The target is a DUF3168 domain-containing protein from Acinetobacter: MLIIPLYDLCAANAELSALLSDGVGLRVGEFDASNTEGTPYVCWQIINANPEQYLSGGSDMDSLYVQIDVYAKTKADARNIAREVRKVIEEDCTIEAFTGCELEQETNLYRIRIDSRWLEEP

The starting design is a 64-residue minibinder: NGPNDPINKEELARYLRAFFDEADELLDQLRRAVRAGDPARAARVEQQMEEAEDRLGRVLARLR

The predicted pose of the binder on its target:
């Protein structure tokens, strides 16, 4: 099972811990893990088939393309959380895109998406 | 010149860093406007943030 250290990176940051805490843990998880327990929350999804895996050709886990979504009830919260998420991940991945704050109709929450590429070597 | 061209990746990183620097400043300005009870200033800062986000989106679409 491939994972990224997003939960631990967020937990090590005091502002993100405060913003994302539900009192027991952080609203950070793969897919839907955090969105059933309230807002704000952060989820991530591994997107398969990163073309650079073929170029490296090595014995390592070369690239994982990961979409990180920040969900919040307000634009201000979404933007503040996304700022801190970017700061905690930027030394561990390459950020390749940042989608501005948009209202997602299905959830009726503001969403910011960070596209990232992670190099994980076990 | 495709999406994996090193020149495009370097240009992308430069635009993203500029955007993050601008967004950080605008978020600080927004906090100050809200704490000062200045909703007109807060609205102007939010519009600047939306404009910066829109510019980044156009740059990213172009560099793809």
């Amino acid at each position: 099972m491939l994972i990224i250290p997003l939960y631990d990176l967020c937990a090590a940051n005091a502002e993100l811990s405060a913003l994302l805490s539900d009192g027991v843990g952080l609203r950070v998880g793969e897919f839907d893990a955090s969105n059933t327990e309230g807002t704000p929350y952060v989820c991530w999804q591994i997107i398969n088939a990163n073309p650079e895996q073929y170029l490296s050709g090595g014995s390592d886990m070369d690239s994982l393309y990961v979409q990180i979504d920040v969900y919040a009830k307000t634009k201000a919260d979404a933007r503040n959380i996304a700022r801190e998420v970017r700061k905690v991940i930027e030394e561990d991945c390459t950020i390749e895109a940042f989608t501005g704050c948009e209202l997602e109709q299905e959830t009726n929450l503001y969403r910011i998406r960070i596209d990232s590429r992670w190099l994980e070597e076990p | 010149n495709g999406p994996n061209d090193p020149i495009n990746k370097e240009e992308l990183a430069r635009y993203l860093r500029a955007f993050f620097d601008e967004a950080d400043e605008l978020l600080d300005q927004l906090r100050r406007a809200v704490r000062a009870g200045d909703p007109a200033r807060a609205a102007r800062v939010e519009q600047q943030m939306e404009e910066a986000e829109d510019r980044l989106g156009r740059v990213l679409a172009r560099l793809r």

The site has two kinds of surface. The target's helical part presents positively charged Lys75, Arg79, Arg83 and Arg86. Beside it, a strand from Ile95 to Phe98 offers mostly hydrophobic side chains and leads into a loop at Gly100 and Cys101. The binder lays two helices across this site. All structures here are predicted, and each effect reflects a computed score for the interface, not a measurement.

Q: What happens when the starting design takes Arg31Lys, in its first helix?

A: The variant ranks better and becomes the running best. Arg31 forms a salt bridge with target Glu15 but lies near the like-charged target Arg83. Lysine loses the bridge and stays near that arginine, so the local contacts do not explain the gain. Elsewhere, binder Glu53 acquires a hydrogen bond to the backbone of target Cys101, which may contribute.

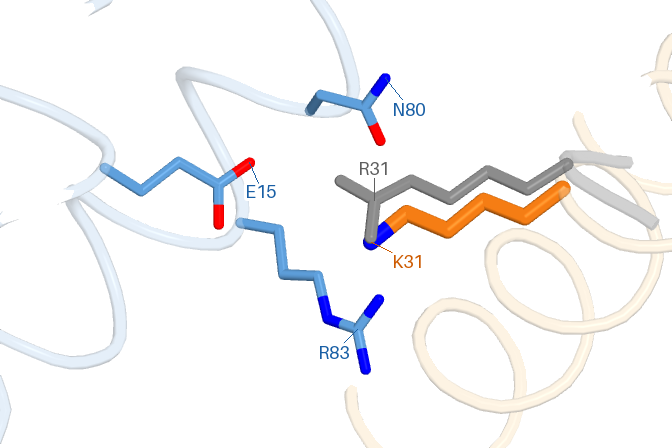
Arg31Lys, with the old side chain in gray, the new one in orange, and target Glu15, Asn80 and Arg83 in blue. These views use one predicted model apiece and draw its polar contacts as dashes; the text goes by what most predictions agree on, which may be fewer bonds.

Q: With Lys31 in place, how does Leu16Met in the first helix fare?

A: It scores below the running best. Leucine rests against target Glu96, whereas methionine leans on target Ile95. Binder Glu53 also loses its new hydrogen bond, and binder Leu56 leaves target Phe98, suggesting that the longer side chain shifts how the second helix sits.

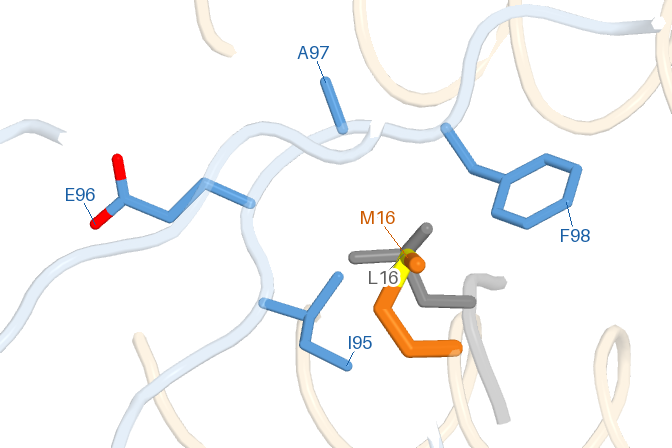
Leu16Met beside target Ile95, Glu96, Ala97 and Phe98.

Q: What about Glu53Tyr, in the binder's second helix?

A: It ranks far worse. Glutamate pairs with target Arg79, fits against Gly100 and hydrogen-bonds to the Cys101 backbone. With tyrosine, the binder cannot be placed reliably, so there are no new contacts to read. Lost charge and added bulk are both plausible causes.

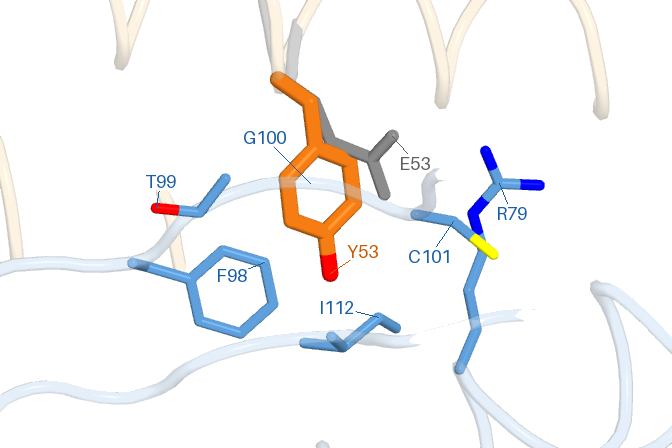
Glu53Tyr laid onto the earlier design's pose, near target Arg79, Gly100 and Cys101.

Q: What does Glu50Asp, one turn earlier in that helix, do?

A: The predicted effect is positive, and Asp50 joins Lys31 in the running best. Glutamate forms a salt bridge with target Lys75 alone, while aspartate bridges both Lys75 and Arg79. The shorter side chain seems to hold the same charge where both partners can reach it.

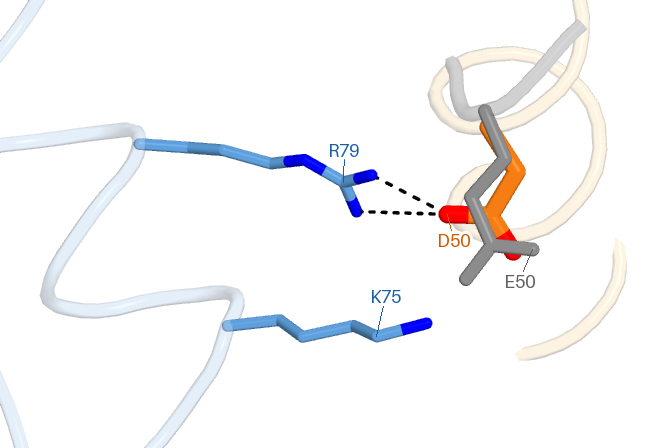
Glu50Asp with target Lys75 and Arg79.

Q: Suppose the second helix takes Glu53Ser. What follows?

A: This variant scores far below the running best. No trustworthy binding arrangement emerges to compare with glutamate's contacts at target Arg79, Gly100 and Cys101. Since a small replacement fares badly just as a large one does, bulk alone is an unlikely explanation, and the missing carboxylate a likelier one.

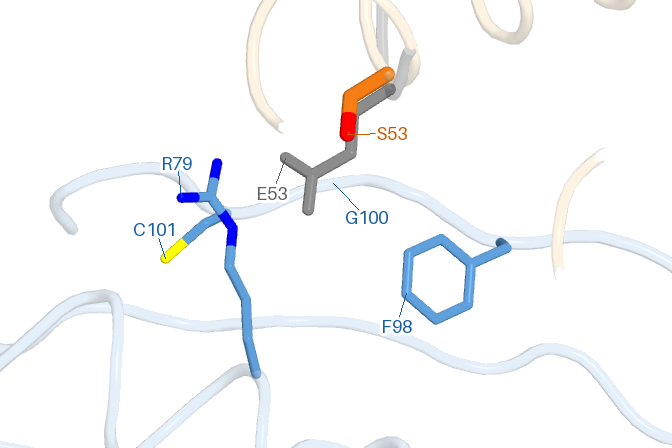
Glu53Ser overlaid on the earlier design's pose, with target Arg79, Phe98, Gly100 and Cys101.

Q: Back in the first helix, how does Leu16Phe compare?

A: It is far inferior by the score. In the running best, leucine touches target Ile95, Glu96 and Ala97, and phenylalanine touches the same residues, so the contacts leave the drop unexplained. Taken with methionine, the result suggests that leucine's shape matters beyond its being hydrophobic.

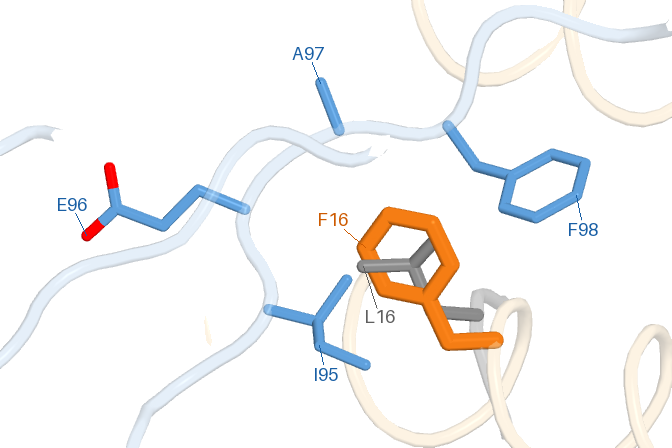
Leu16Phe against the target strand from Ile95 to Phe98.

Q: And Phe20Gln, a turn further along?

A: The predicted effect is strongly negative. Phenylalanine lies against target Arg86, Ile95 and Phe98, and glutamine gives up Ile95. Other contacts rearrange: binder Leu16 trades target Glu96 for Phe98, binder Asp24 loses its salt bridge to target Arg86, and binder Leu60 leaves target Ala97. A polar amide probably covers this hydrophobic patch poorly.

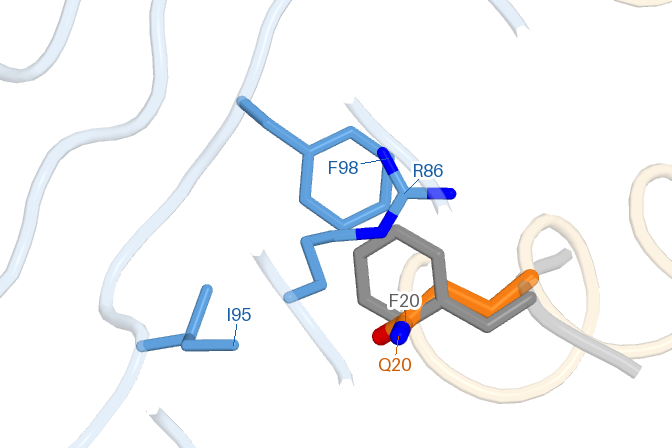
Phe20Gln among target Arg86, Ile95 and Phe98.

Q: What if that position takes Phe20Val?

A: It too ranks far worse. Valine keeps target Arg86 and Phe98 but misses Ile95, and binder Leu16 loses touch with target Ala97. Being nonpolar is apparently not enough. Both replacements lose the same partner, which points to the reach of the aromatic ring.

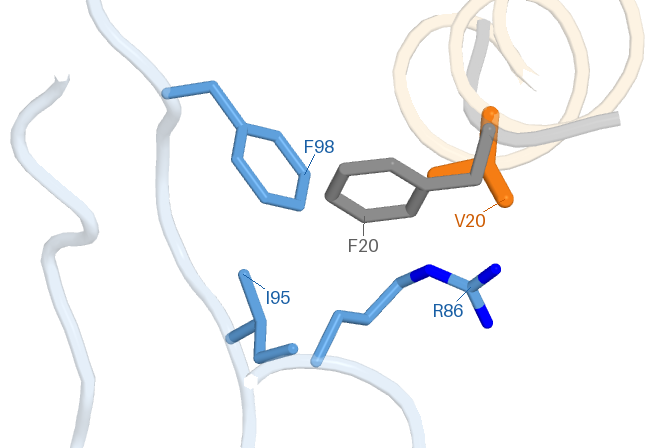
Phe20Val with target Arg86, Ile95 and Phe98.

Q: What comes of Leu63Arg, in the loop at the binder's end?

A: The score is about the same, so leucine stays. It has no lasting contact with the target, and arginine only grazes target Glu96. Opposite charges probably add little when they meet so loosely.

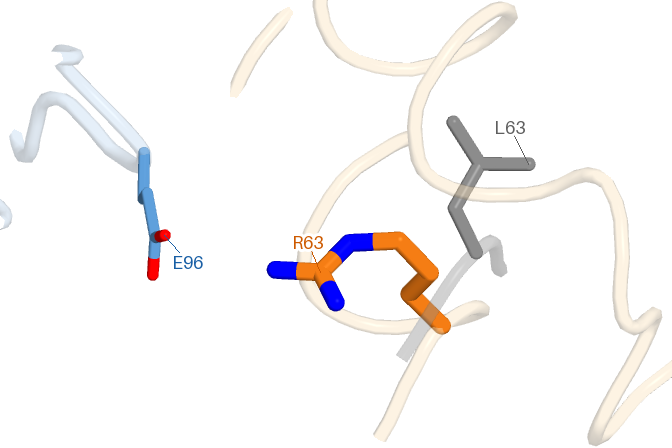
Leu63Arg near target Glu96.

Q: How does Lys31Tyr, in the first helix, rank?

A: It ranks about level with the running best and is not kept. Lysine sits near the positive charge of target Arg83, while tyrosine finds no consistent partner. Removing that apparent repulsion brings no clear gain, so it may cost little to begin with.

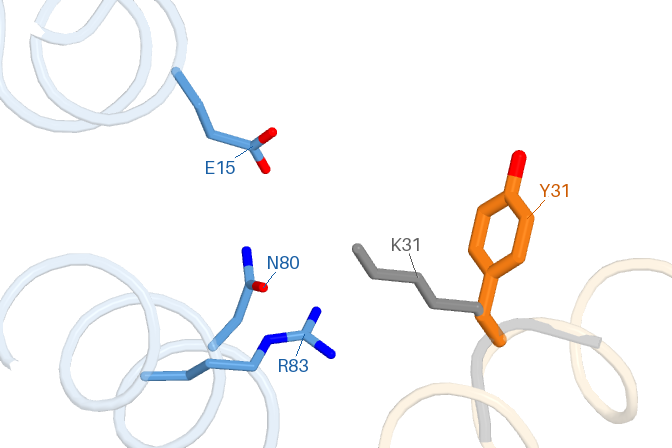
Lys31Tyr with target Glu15, Asn80 and Arg83.

Q: What is the effect of Leu12Gln, early in the same helix?

A: The predicted effect is roughly neutral, and Leu12 remains. Both side chains lie against target Glu96, and glutamine adds a hydrogen bond to its backbone. That bond may only repay the cost of taking the amide away from water.

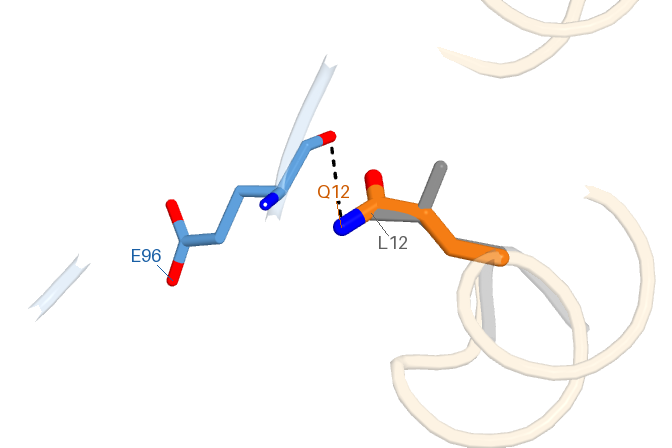
Leu12Gln beside target Glu96.

Q: Late in the second helix, what does Leu60Lys do?

A: It scores about the same and is set aside. Lysine preserves leucine's contact with target Ala97 and adds a hydrogen bond to target Thr99. Meanwhile, binder Lys9 comes near the like-charged target Arg117. The position appears to tolerate a polar tip on a side chain long enough to keep the packing.

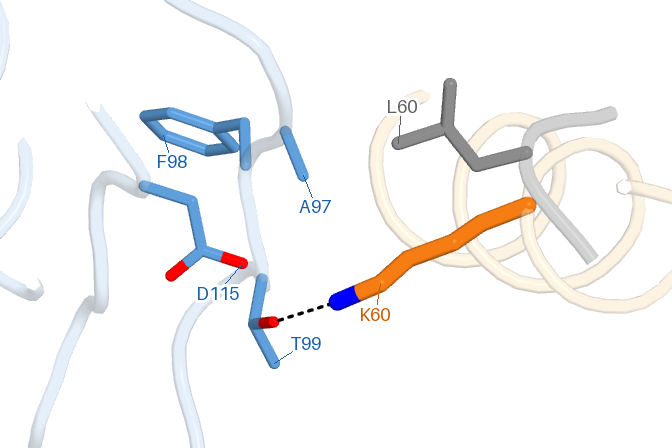
Leu60Lys with target Ala97, Phe98, Thr99 and Asp115.

Q: What about Glu46Lys, earlier in that helix?

A: This substitution is expected to hurt badly. Glutamate only brushes target Ala76 and Arg79, yet with lysine the prediction settles on no dependable placement. Direct contacts hardly account for this. A reasonable inference is that reversing the charge sets up repulsion from the target's positive helical surface.

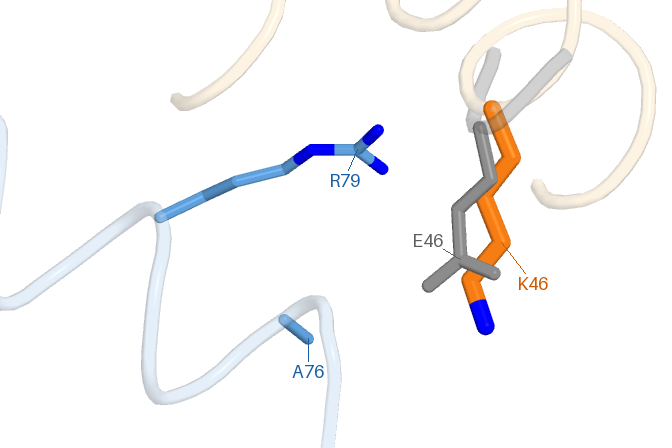
Glu46Lys laid onto the earlier design's pose, beside target Ala76 and Arg79.

Q: Where does Asp50Tyr, also in the second helix, land?

A: It lands far below the running best. Aspartate's salt bridges to target Lys75 and Arg79 give way to a glancing contact with Arg79. Binder Glu46 picks up target Lys75, but binder Glu53 loses its bond to target Cys101, and binder Leu16 leaves target Ala97. A neutral ring seems a poor substitute for a compact acid between two positive charges.

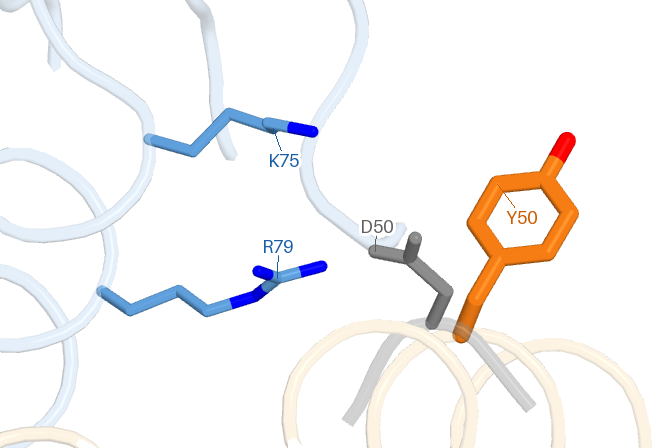
Asp50Tyr with target Lys75 and Arg79.

Q: How does the second helix respond to Leu60Gln?

A: The variant is superior by the score, and Gln60 enters the running best. Glutamine retains leucine's contact with target Ala97 and adds a hydrogen bond to the backbone of target Phe98. Lysine bonds to Thr99 with no gain, so the partner and geometry may matter. Changes elsewhere could also count: binder Arg17 gains a salt bridge with target Glu90, although it nears target Arg86, and binder Lys9 approaches target Arg117.

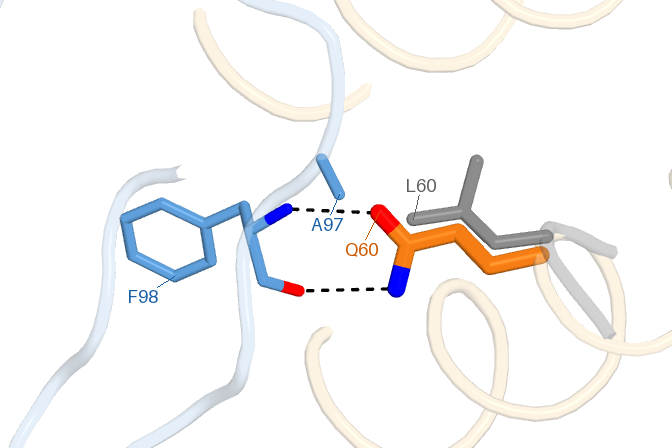
Leu60Gln beside target Ala97 and Phe98.

Q: What happens with Glu53Leu, in the same helix?

A: It ranks far worse, and Glu53 stays. Leucine rests on target Phe98 and Gly100 but can make neither the salt bridge to Arg79 nor the hydrogen bond to Cys101. Binder Leu56 comes off target Phe98, and binder Asp24 exchanges a backbone hydrogen bond with target Arg83 for a salt bridge. Aromatic, small polar and aliphatic replacements all score poorly, which suggests that the carboxylate is what counts.

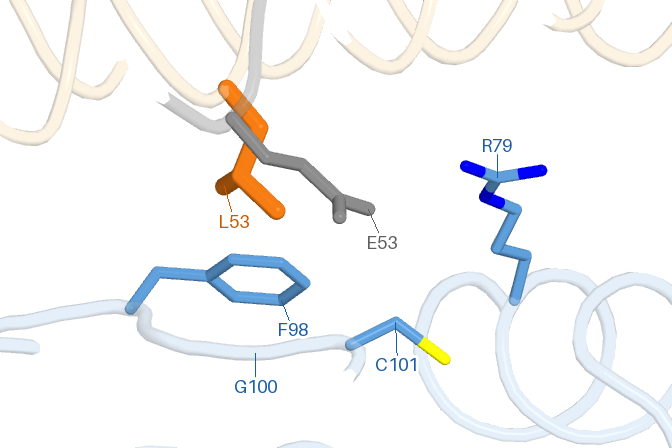
Glu53Leu with target Arg79, Phe98, Gly100 and Cys101.

The best design overall carries Arg31Lys, Glu50Asp and Leu60Gln. It ranks far better than the start, and its interface is predicted with confidence.

Its sequence is: NGPNDPINKEELARYLRAFFDEADELLDQLKRAVRAGDPARAARVEQQMDEAEDRLGRVQARLR

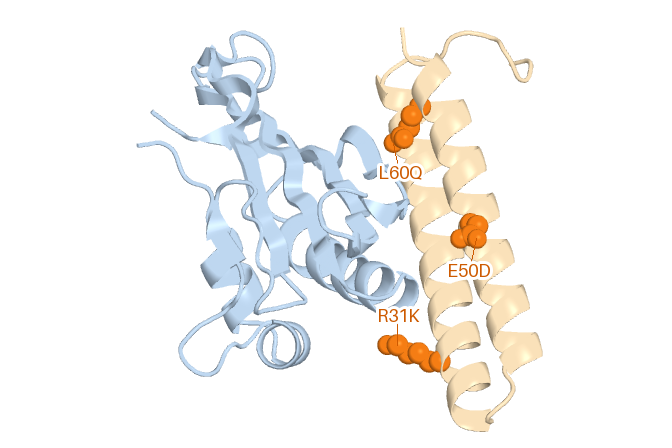
The whole final complex, with the target in pale blue, the binder in pale orange, and side chains that differ from the start as orange spheres.

Against this target, the predictions favor acids on the binder's second helix: a short aspartate at position 50 to pair with target Lys75 and Arg79, and a glutamate at 53 to link target Arg79 with the Cys101 backbone. On the first helix, Asp24 and Asp28 form salt bridges with target Arg86 and Arg83 respectively, though no variant tests them.

Along the target's strand, the predictions favor hydrophobic side chains of particular shapes, with leucine at binder position 16 and phenylalanine at 20. The untested binder residues Phe19 and Leu56 add packing around target Phe98. At binder position 60, glutamine is preferred, combining packing with a hydrogen bond to the target's backbone. Lysine outranks arginine at 31, with tyrosine about level with lysine, and positions 12 and 63 tolerate the substitutions tried.

The changes to avoid in the binder, by these predictions, are removing the acid at 50 or 53, placing a positive charge at 46, shrinking the ring at 20 to a smaller or polar side chain, and replacing Leu16 with a longer or bulkier one.